Editing a minibinder against a bacterial retroviral-like aspartic protease

The target is a retroviral-like aspartic protease from bacteria, and the binder is a 73-residue helical minibinder. Nothing here has been made or tested; all structures and binding effects are computed.

Target sequence: MTELEPATFPFVNANPHLPGSSLVPLLPFFLSYQSQQLATAGMLDTGASINVLPYSLGLELGLSWEDQHHTITLAGNLAQIPARGVVLSATVASFPPVRLAFAWAQTDHVRVLLGQVNFFQEFNVCFFRSQSMFEVMPATR

Starting binder: QEELSIEEVEERFALLLKKAKKLKHNAIYDFLIKHMKLEGMTQEGDKIYMPPEAYKKVQRAVNIMWPILFFSQ

Folding the sequences together gives this model.
Amino acid sequence: MTELEPATFPFVNANPHLPGSSLVPLLPFFLSYQSQQLATAGMLDTGASINVLPYSLGLELGLSWEDQHHTITLAGNLAQIPARGVVLSATVASFPPVRLAFAWAQTDHVRVLLGQVNFFQEFNVCFFRSQSMFEVMPATR
Amino acid sequence: QEELSIEEVEERFALLLKKAKKLKHNAIYDFLIKHMKLEGMTQEGDKIYMPPEAYKKVQRAVNIMWPILFFSQ
């Protein structure tokens, strides 16, 4: 049986006018819901309590707002934004798909955010910021 | 976001694939290959072709991956 190797990704400059000053860990991955699958990128944020999904991206995946009944209160300046819980299949690199729970926010003024519940429960992440890279690997159970 | 022609998106996707292969970014290369299969894209030599209905999704993937491969350290 082949042992899994970590997937490696570079940090991304969020402000191209200031090289090196705004590097962030942006993870490309796939989201799936029913028959829909799409590529996206999520910000890895250890300070985020939950994963967050922008409104229009959920619509593109085929989510219906009226069909989601679990209300979630977002943190900080987003507390007034309605959000509802959804579970999506996520595929990172060549790893097996995992189920991730997202707060589907009724706004597009957010990124896809990957946080403690439950991205970091499902994946171990090593940040090598001095080398402008990070590694992702499925967590051991 | 700039509005690119289908041909420009195809060209940028081909450059992403070539860059990922040159840099030996296996996870990024595999991501791009999986995206091609998902969207019905094909490759003939160095040229990439996509169905017109895939435009929005392929452009999104290009917009995601361009900074990762060309603006990273």
């Amino acid at each position: 049986m082949t042992e899994l190797e970590p997937a490696t990704f570079p940090f991304v400059n969020a402000n191209p006018h200031l090289p090196g000053s705004s590097l962030v860990p942006l993870l490309p991955f796939f989201l799936s819901y029913q028959s829909q699958q799409l590529a996206t990128a999520g910000m890895l944020d250890t300070g985020a309590s939950i994963n967050v999904l922008p409104y229009s991206l959920g619509l593109e995946l085929g989510l219906s707002w009226e069909d989601q009944h679990h209300t979630i209160t977002l943190a900080g300046n987003l507390a007034q934004i309605p959000a509802r819980g959804v579970v999506l299949s996520a595929t990172v690199a060549s790893f097996p798909p995992v189920r991730l729970a997202f707060a589907w926010a009724q706004t597009d003024h957010v990124r896809v955010l990957l946080g403690q519940v439950n991205f970091f429960q499902e994946f171990n992440v090593c940040f090598f910021r001095s080398q402008s890279m990070f590694e992702v690997m499925p967590a051991t159970r | 976001q700039e509005e690119l022609s289908i041909e420009e998106v195809e060209e940028r996707f081909a450059l992403l694939l070539k860059k990922a292969k040159k840099l030996k970014h296996n996870a990024i290369y595999d991501f791009l290959i999986k995206h091609m299969k998902l969207e019905g894209m094909t490759q003939e030599g160095d040229k990439i072709y996509m169905p017109p209905e895939a435009y929005k999704k392929v452009q999104r993937a290009v917009n995601i991956m361009w900074p990762i491969l060309f603006f990273s350290q």

The site is a largely nonpolar surface around target strand residues A7 to P10, P28 to F30 and Q36 to A41, bordered by loops and a helix bearing E60. Binder helix 2 meets it with A27, I28, F31, K34, H35 and L38, and helix 3 with R60, I64, M65 and I68. Each design edits the parent sequence, meaning the best binder so far, and is compared with it.

Design 1. Here's my read on R60E+S72A: probably a large loss in predicted affinity. In the parent, binder R60 forms a salt bridge with target E60, and binder S72 rests on target P10. The variant cannot be placed reliably. Repulsion between two glutamates is a plausible cause, though neither edit is tested alone.

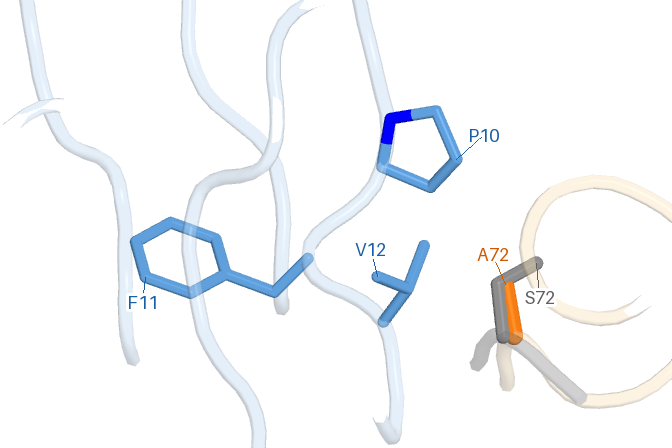
S72A near target P10, F11 and V12, with the old side chain gray, the new one orange and target residues blue. Only one of the repeated predictions is pictured each time, with dashes for its possible hydrogen bonds; a bond that most other predictions lack is treated as absent in the text.

Design 2. Introduced into the binder, A27N+S72P gives a predicted affinity that is improved. N27 lies against target A7 and F9, as alanine does, while P72 gives up target P10. Elsewhere, binder H35, R60 and F71 pick up target A39, L57 and P16 respectively, and binder I68 leaves target P10 and P28. The benefit may come from this resettling of the interface. Both edits are carried forward.

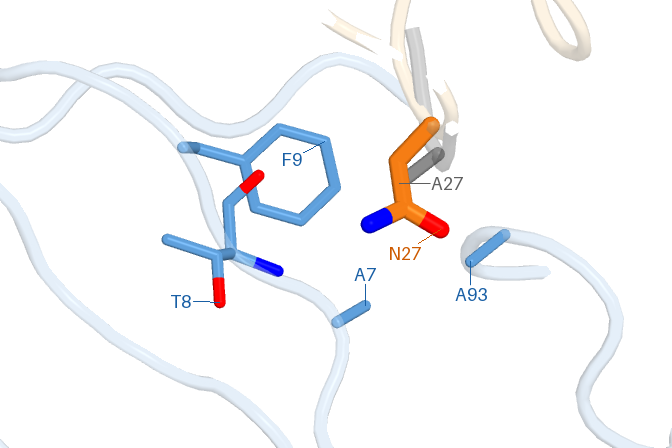
A27N with target A7, T8, F9 and A93.

Design 3. The modelled interaction between the target and the I28S+I68Y variant suffers badly. Where I68 meets only target V12, Y68 also reaches P10 and P28 and hydrogen bonds to the L26 backbone. S28, however, loses target P10, and the recently gained contacts of binder H35 and R60 disappear. I suspect that a small polar serine leaves a nonpolar patch uncovered, although the bulky tyrosine could also shift the binder.

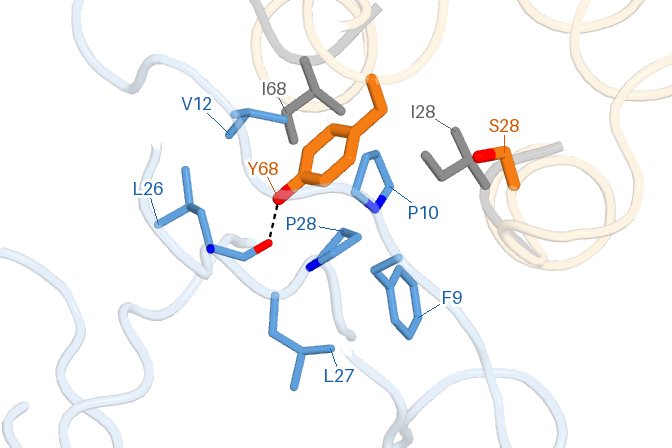
I28S+I68Y with target F9, P10, V12, L26 and P28.

Design 4. It would seem that I28R+F31Y leaves computed affinity much lower. The parent's I28 covers target P10, and its F31 spans target P28, F29, F30 and A39; the variant has no dependable bound arrangement. Adding a charge and a hydroxyl to this nonpolar centre probably buries groups that prefer water.

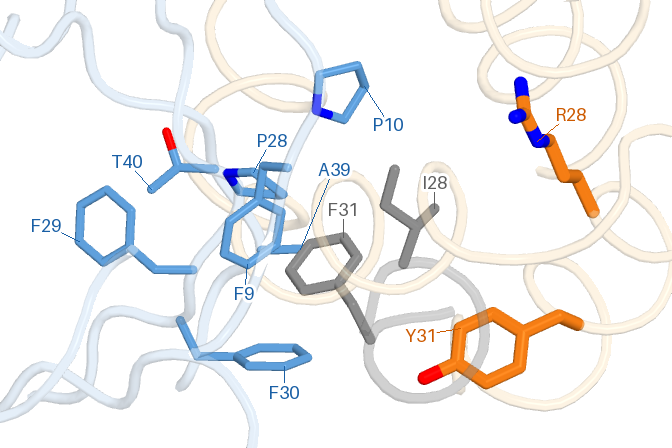
I28R+F31Y overlaid on the parent's pose, with target F9, P10, P28, F30 and A39.

Design 5. Against the parent sequence, I28M+K57W is predicted to make a far poorer binder. Beforehand, binder I28 touches target P10, and binder K57 hydrogen bonds to target Q36 and the Q37 backbone. Afterwards, no convincing complex emerges. A rigid tryptophan is unlikely to reproduce those bonds, and flexible methionine may add its own cost.

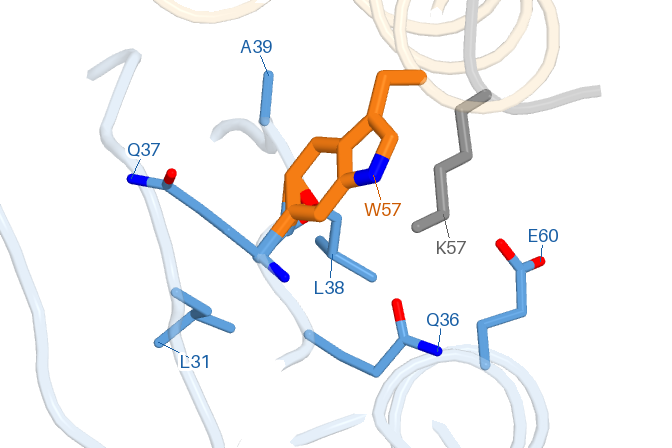
K57W with target Q36, Q37, L38 and E60.

Design 6. My read on F31L is a steep drop in predicted affinity. This edit alone replaces the ring lying across target P28, F29, F30 and A39, and the binder's placement becomes uncertain. Leucine is still hydrophobic, so the position appears to need the broad, flat face of phenylalanine.

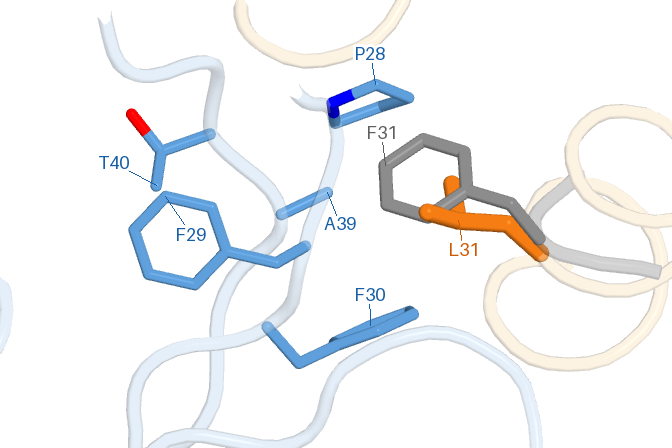
F31L with target P28, F29, F30 and A39.

Design 7. Introducing I28D+I64L severely compromises modelled affinity. The parent's I28 sits on target P10 and its I64 on target T40 and A41, but the variant finds no clear seat. A carboxylate against proline seems the likelier problem, though the changed branching at binder position 64 could contribute.

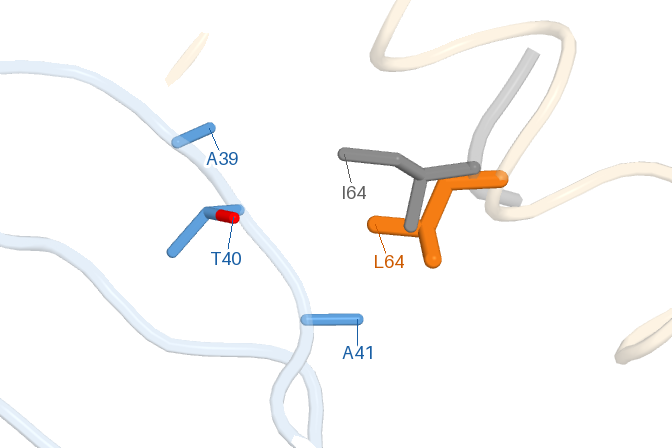
I64L with target A39, T40 and A41.

Design 8. The predicted interaction between the target and the F71H variant is essentially unaffected. F71, in the binder's tail, leans on target P16, whereas H71 has no lasting partner. That peripheral contact apparently contributes little. The parent sequence keeps F71.

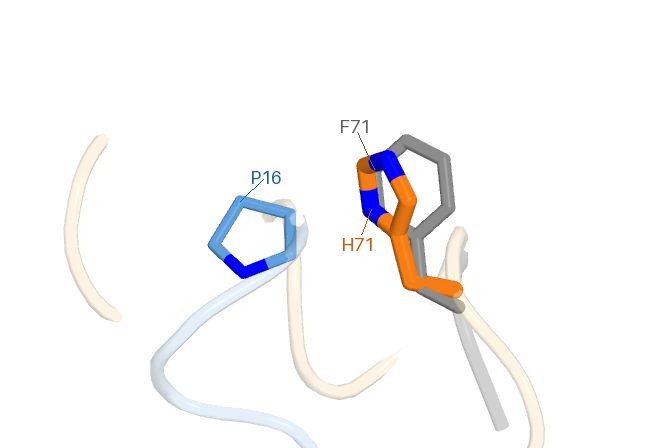
F71H beside target P16.

Design 9. It would seem that L38V+K56M leaves expected affinity far lower. Binder L38 lies against target F30 and Q37 in the parent, and binder K56 grazes target E60. The variant's contacts cannot be assigned with confidence. Valine may be too short for its patch, while methionine removes a positive charge near a target acid.

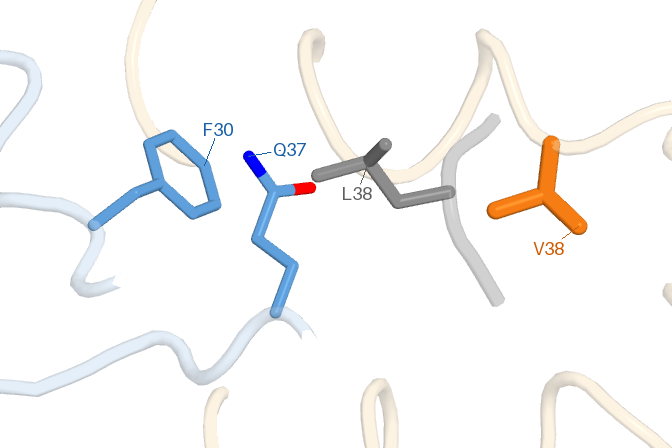
Binder L38V with target F30 and Q37.

Design 10. Compared with the parent sequence, I28V+F31L is predicted to bind much more weakly. Both side chains shrink, one over target P10 and the other over target P28 to F30 and A39, and no trustworthy complex forms. F31L is enough to do this in design 6, so little can be inferred about valine.

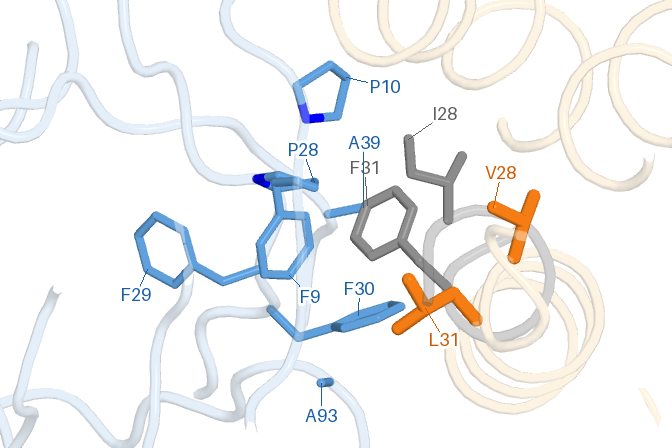
I28V+F31L with target F9, P10, P28, F30 and A39.

Design 11. Here's my read on E39D: probably a large loss in computed affinity. Binder E39 only brushes target Q37, and the shorter D39 keeps the charge but has no consistent contact. So small a contact change does not explain the result.

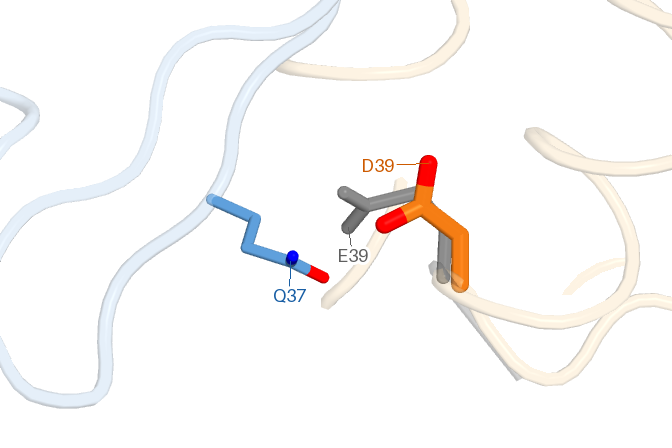
E39D beside target Q37.

Design 12. Once in the binder, H35T improves predicted affinity. H35 presses on target F30 and A39, while T35 only skims them. Meanwhile, binder K34 gains a hydrogen bond to the target A93 backbone, and binder K57 settles against target E60. The smaller side chain may give its neighbours room to sit better. T35 joins the parent sequence.

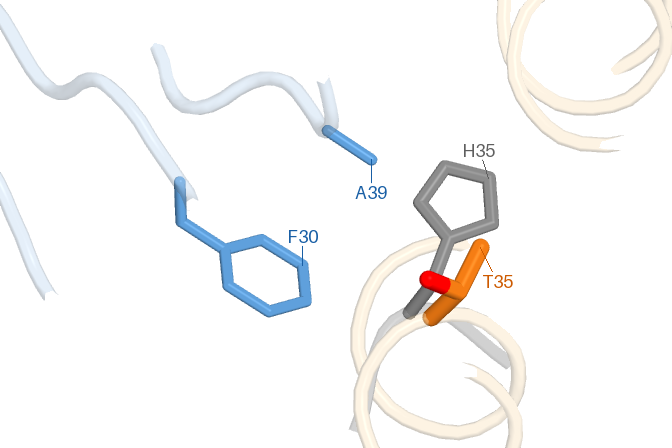
H35T with target F30 and A39.

Design 13. The computed interaction between the target and the K22E+P67E variant is about the same. Binder position 22, on helix 1, stays off the interface. P67 hardly reaches target V12, whereas E67 forms a salt bridge with target R111. Binder K34 also gains a hydrogen bond to target S94, and binder F71 loses target P16. A salt bridge at the rim may barely repay the water it displaces. Neither edit is kept.

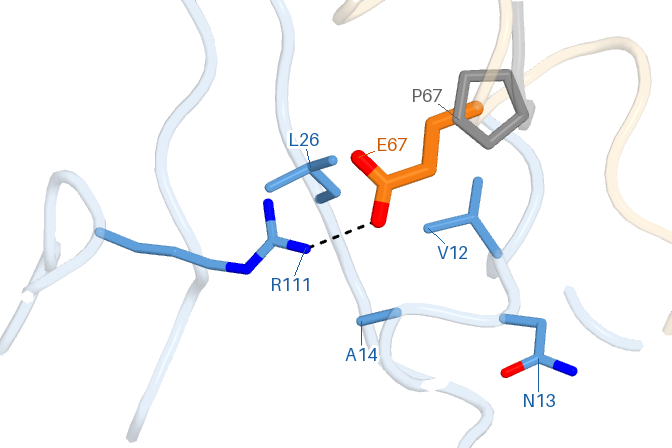
P67E with target V12, N13 and R111.

Design 14. L38H+Q73K seems to leave predicted affinity lower. Binder L38 covers target F30, Q37 and L38, but H38 retains only Q37. K73 preserves glutamine's hydrogen bond to the target F11 backbone. Binder K56 gains a salt bridge to target E60, while binder K57 and R60 lose their packing on that helix. Reduced nonpolar coverage at binder position 38 is my preferred explanation, though it is not isolated.

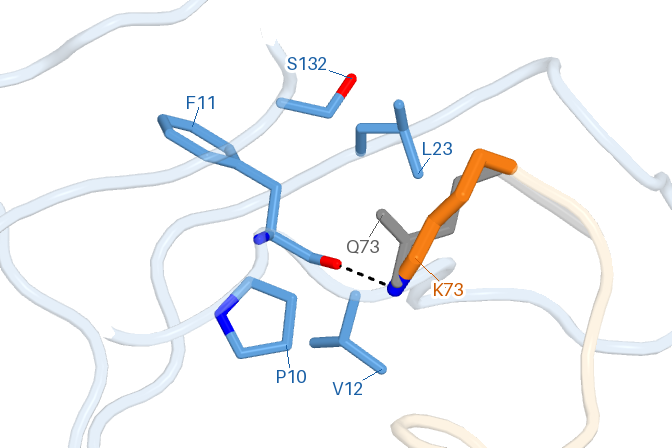
Q73K with target F11, L23 and S132.

Design 15. Against the parent sequence, F31L+I68L is predicted to give a much poorer binder. L31 holds target P28 and F30 but drops F29 and A39, while L68 keeps target V12 and adds P28. Binder I28 also loses target P10, and binder K34 its bond to target A93. Extra contact at position 68 evidently does not offset the missing ring.

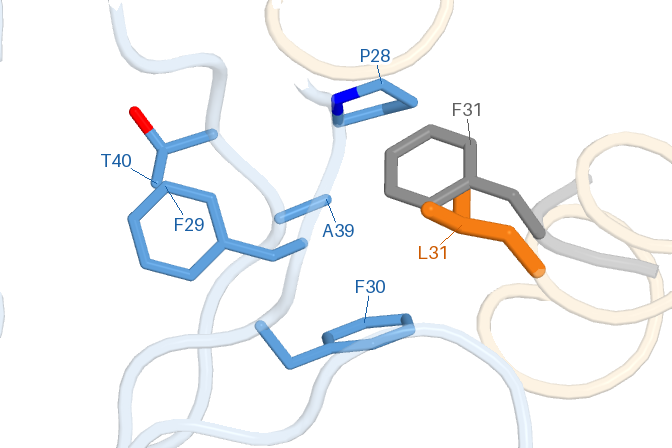
F31L among target P28, F29, F30, A39 and T40.

Design 16. My read on H25L+I28L is a large gain in predicted affinity. I28 contacts only target P10, whereas L28 reaches target F9, P10 and P28. In the preceding binder loop, H25 rests on target P10, while L25 lightly touches target P10 and M133. Binder K34 adds a hydrogen bond to target S94. Leucine branches farther from the backbone than isoleucine and suits helices better, which may help it bridge two strands, but the credit belongs to the pair. Both edits are kept.

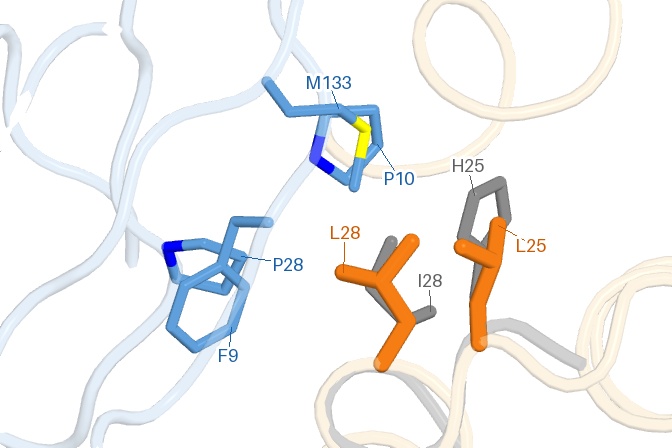
H25L+I28L with target F9, P10, P28 and M133.

Design 17. Introduced into the binder, L28F+K57E sharply compromises expected affinity. The parent's L28 fits among target F9, P10 and P28, and its K57 lies against target E60; the variant has no well-defined binding position. Phenylalanine may overfill that space, and the new glutamate may repel the target's.

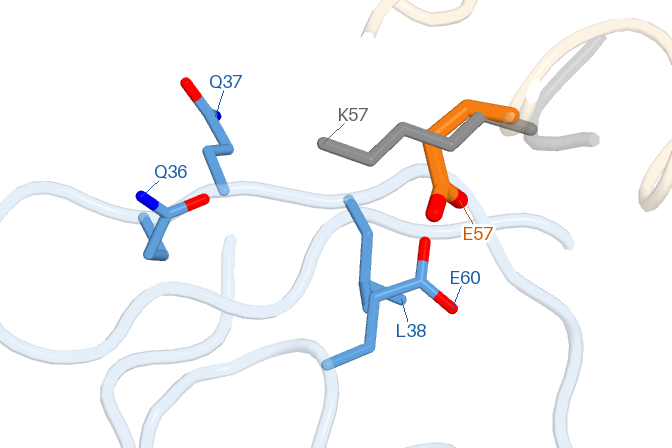
K57E overlaid on the parent's pose, with target Q36, Q37, L38 and E60.

The best overall is design 16, carrying H25L+A27N+I28L+H35T+S72P. Its interface is confidently modelled, and it is predicted to bind far better than the start.

Final binder: QEELSIEEVEERFALLLKKAKKLKLNNLYDFLIKTMKLEGMTQEGDKIYMPPEAYKKVQRAVNIMWPILFFPQ

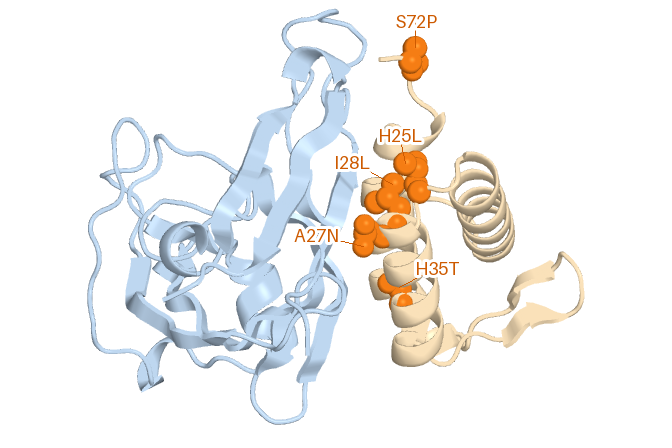
The final complex, with the target pale blue, the binder pale orange and side chains that differ from the start as orange spheres.

The predictions favor a closely fitted nonpolar centre on binder helix 2. The clearest requirement is F31, over target P28 to F30 and A39. Beside it they favor leucine at binder position 28, paired with L25, to cover target F9, P10 and P28; leucine at 38 against target F30 and Q37; and threonine over histidine at 35. On helix 3, binder I64, M65 and I68 extend the coverage to target T40, A41, P28, P10 and V12.

Around this centre, the favored design is polar. Binder N27 hydrogen bonds to the target T8 backbone, binder K34 to target A93 and S94, and the P72 and Q73 tail to target N13, F11 and S132. Positively charged binder K57 and R60 face target E60.

The predictions argue directly against F31L and, for unclear reasons, E39D. With less certainty, since these edits come in pairs, they disfavor acids at binder positions 57 and 60, polar or oversized residues at 28, and shorter or more polar residues at 38. Extra contacts at the rim do not by themselves promise higher predicted affinity.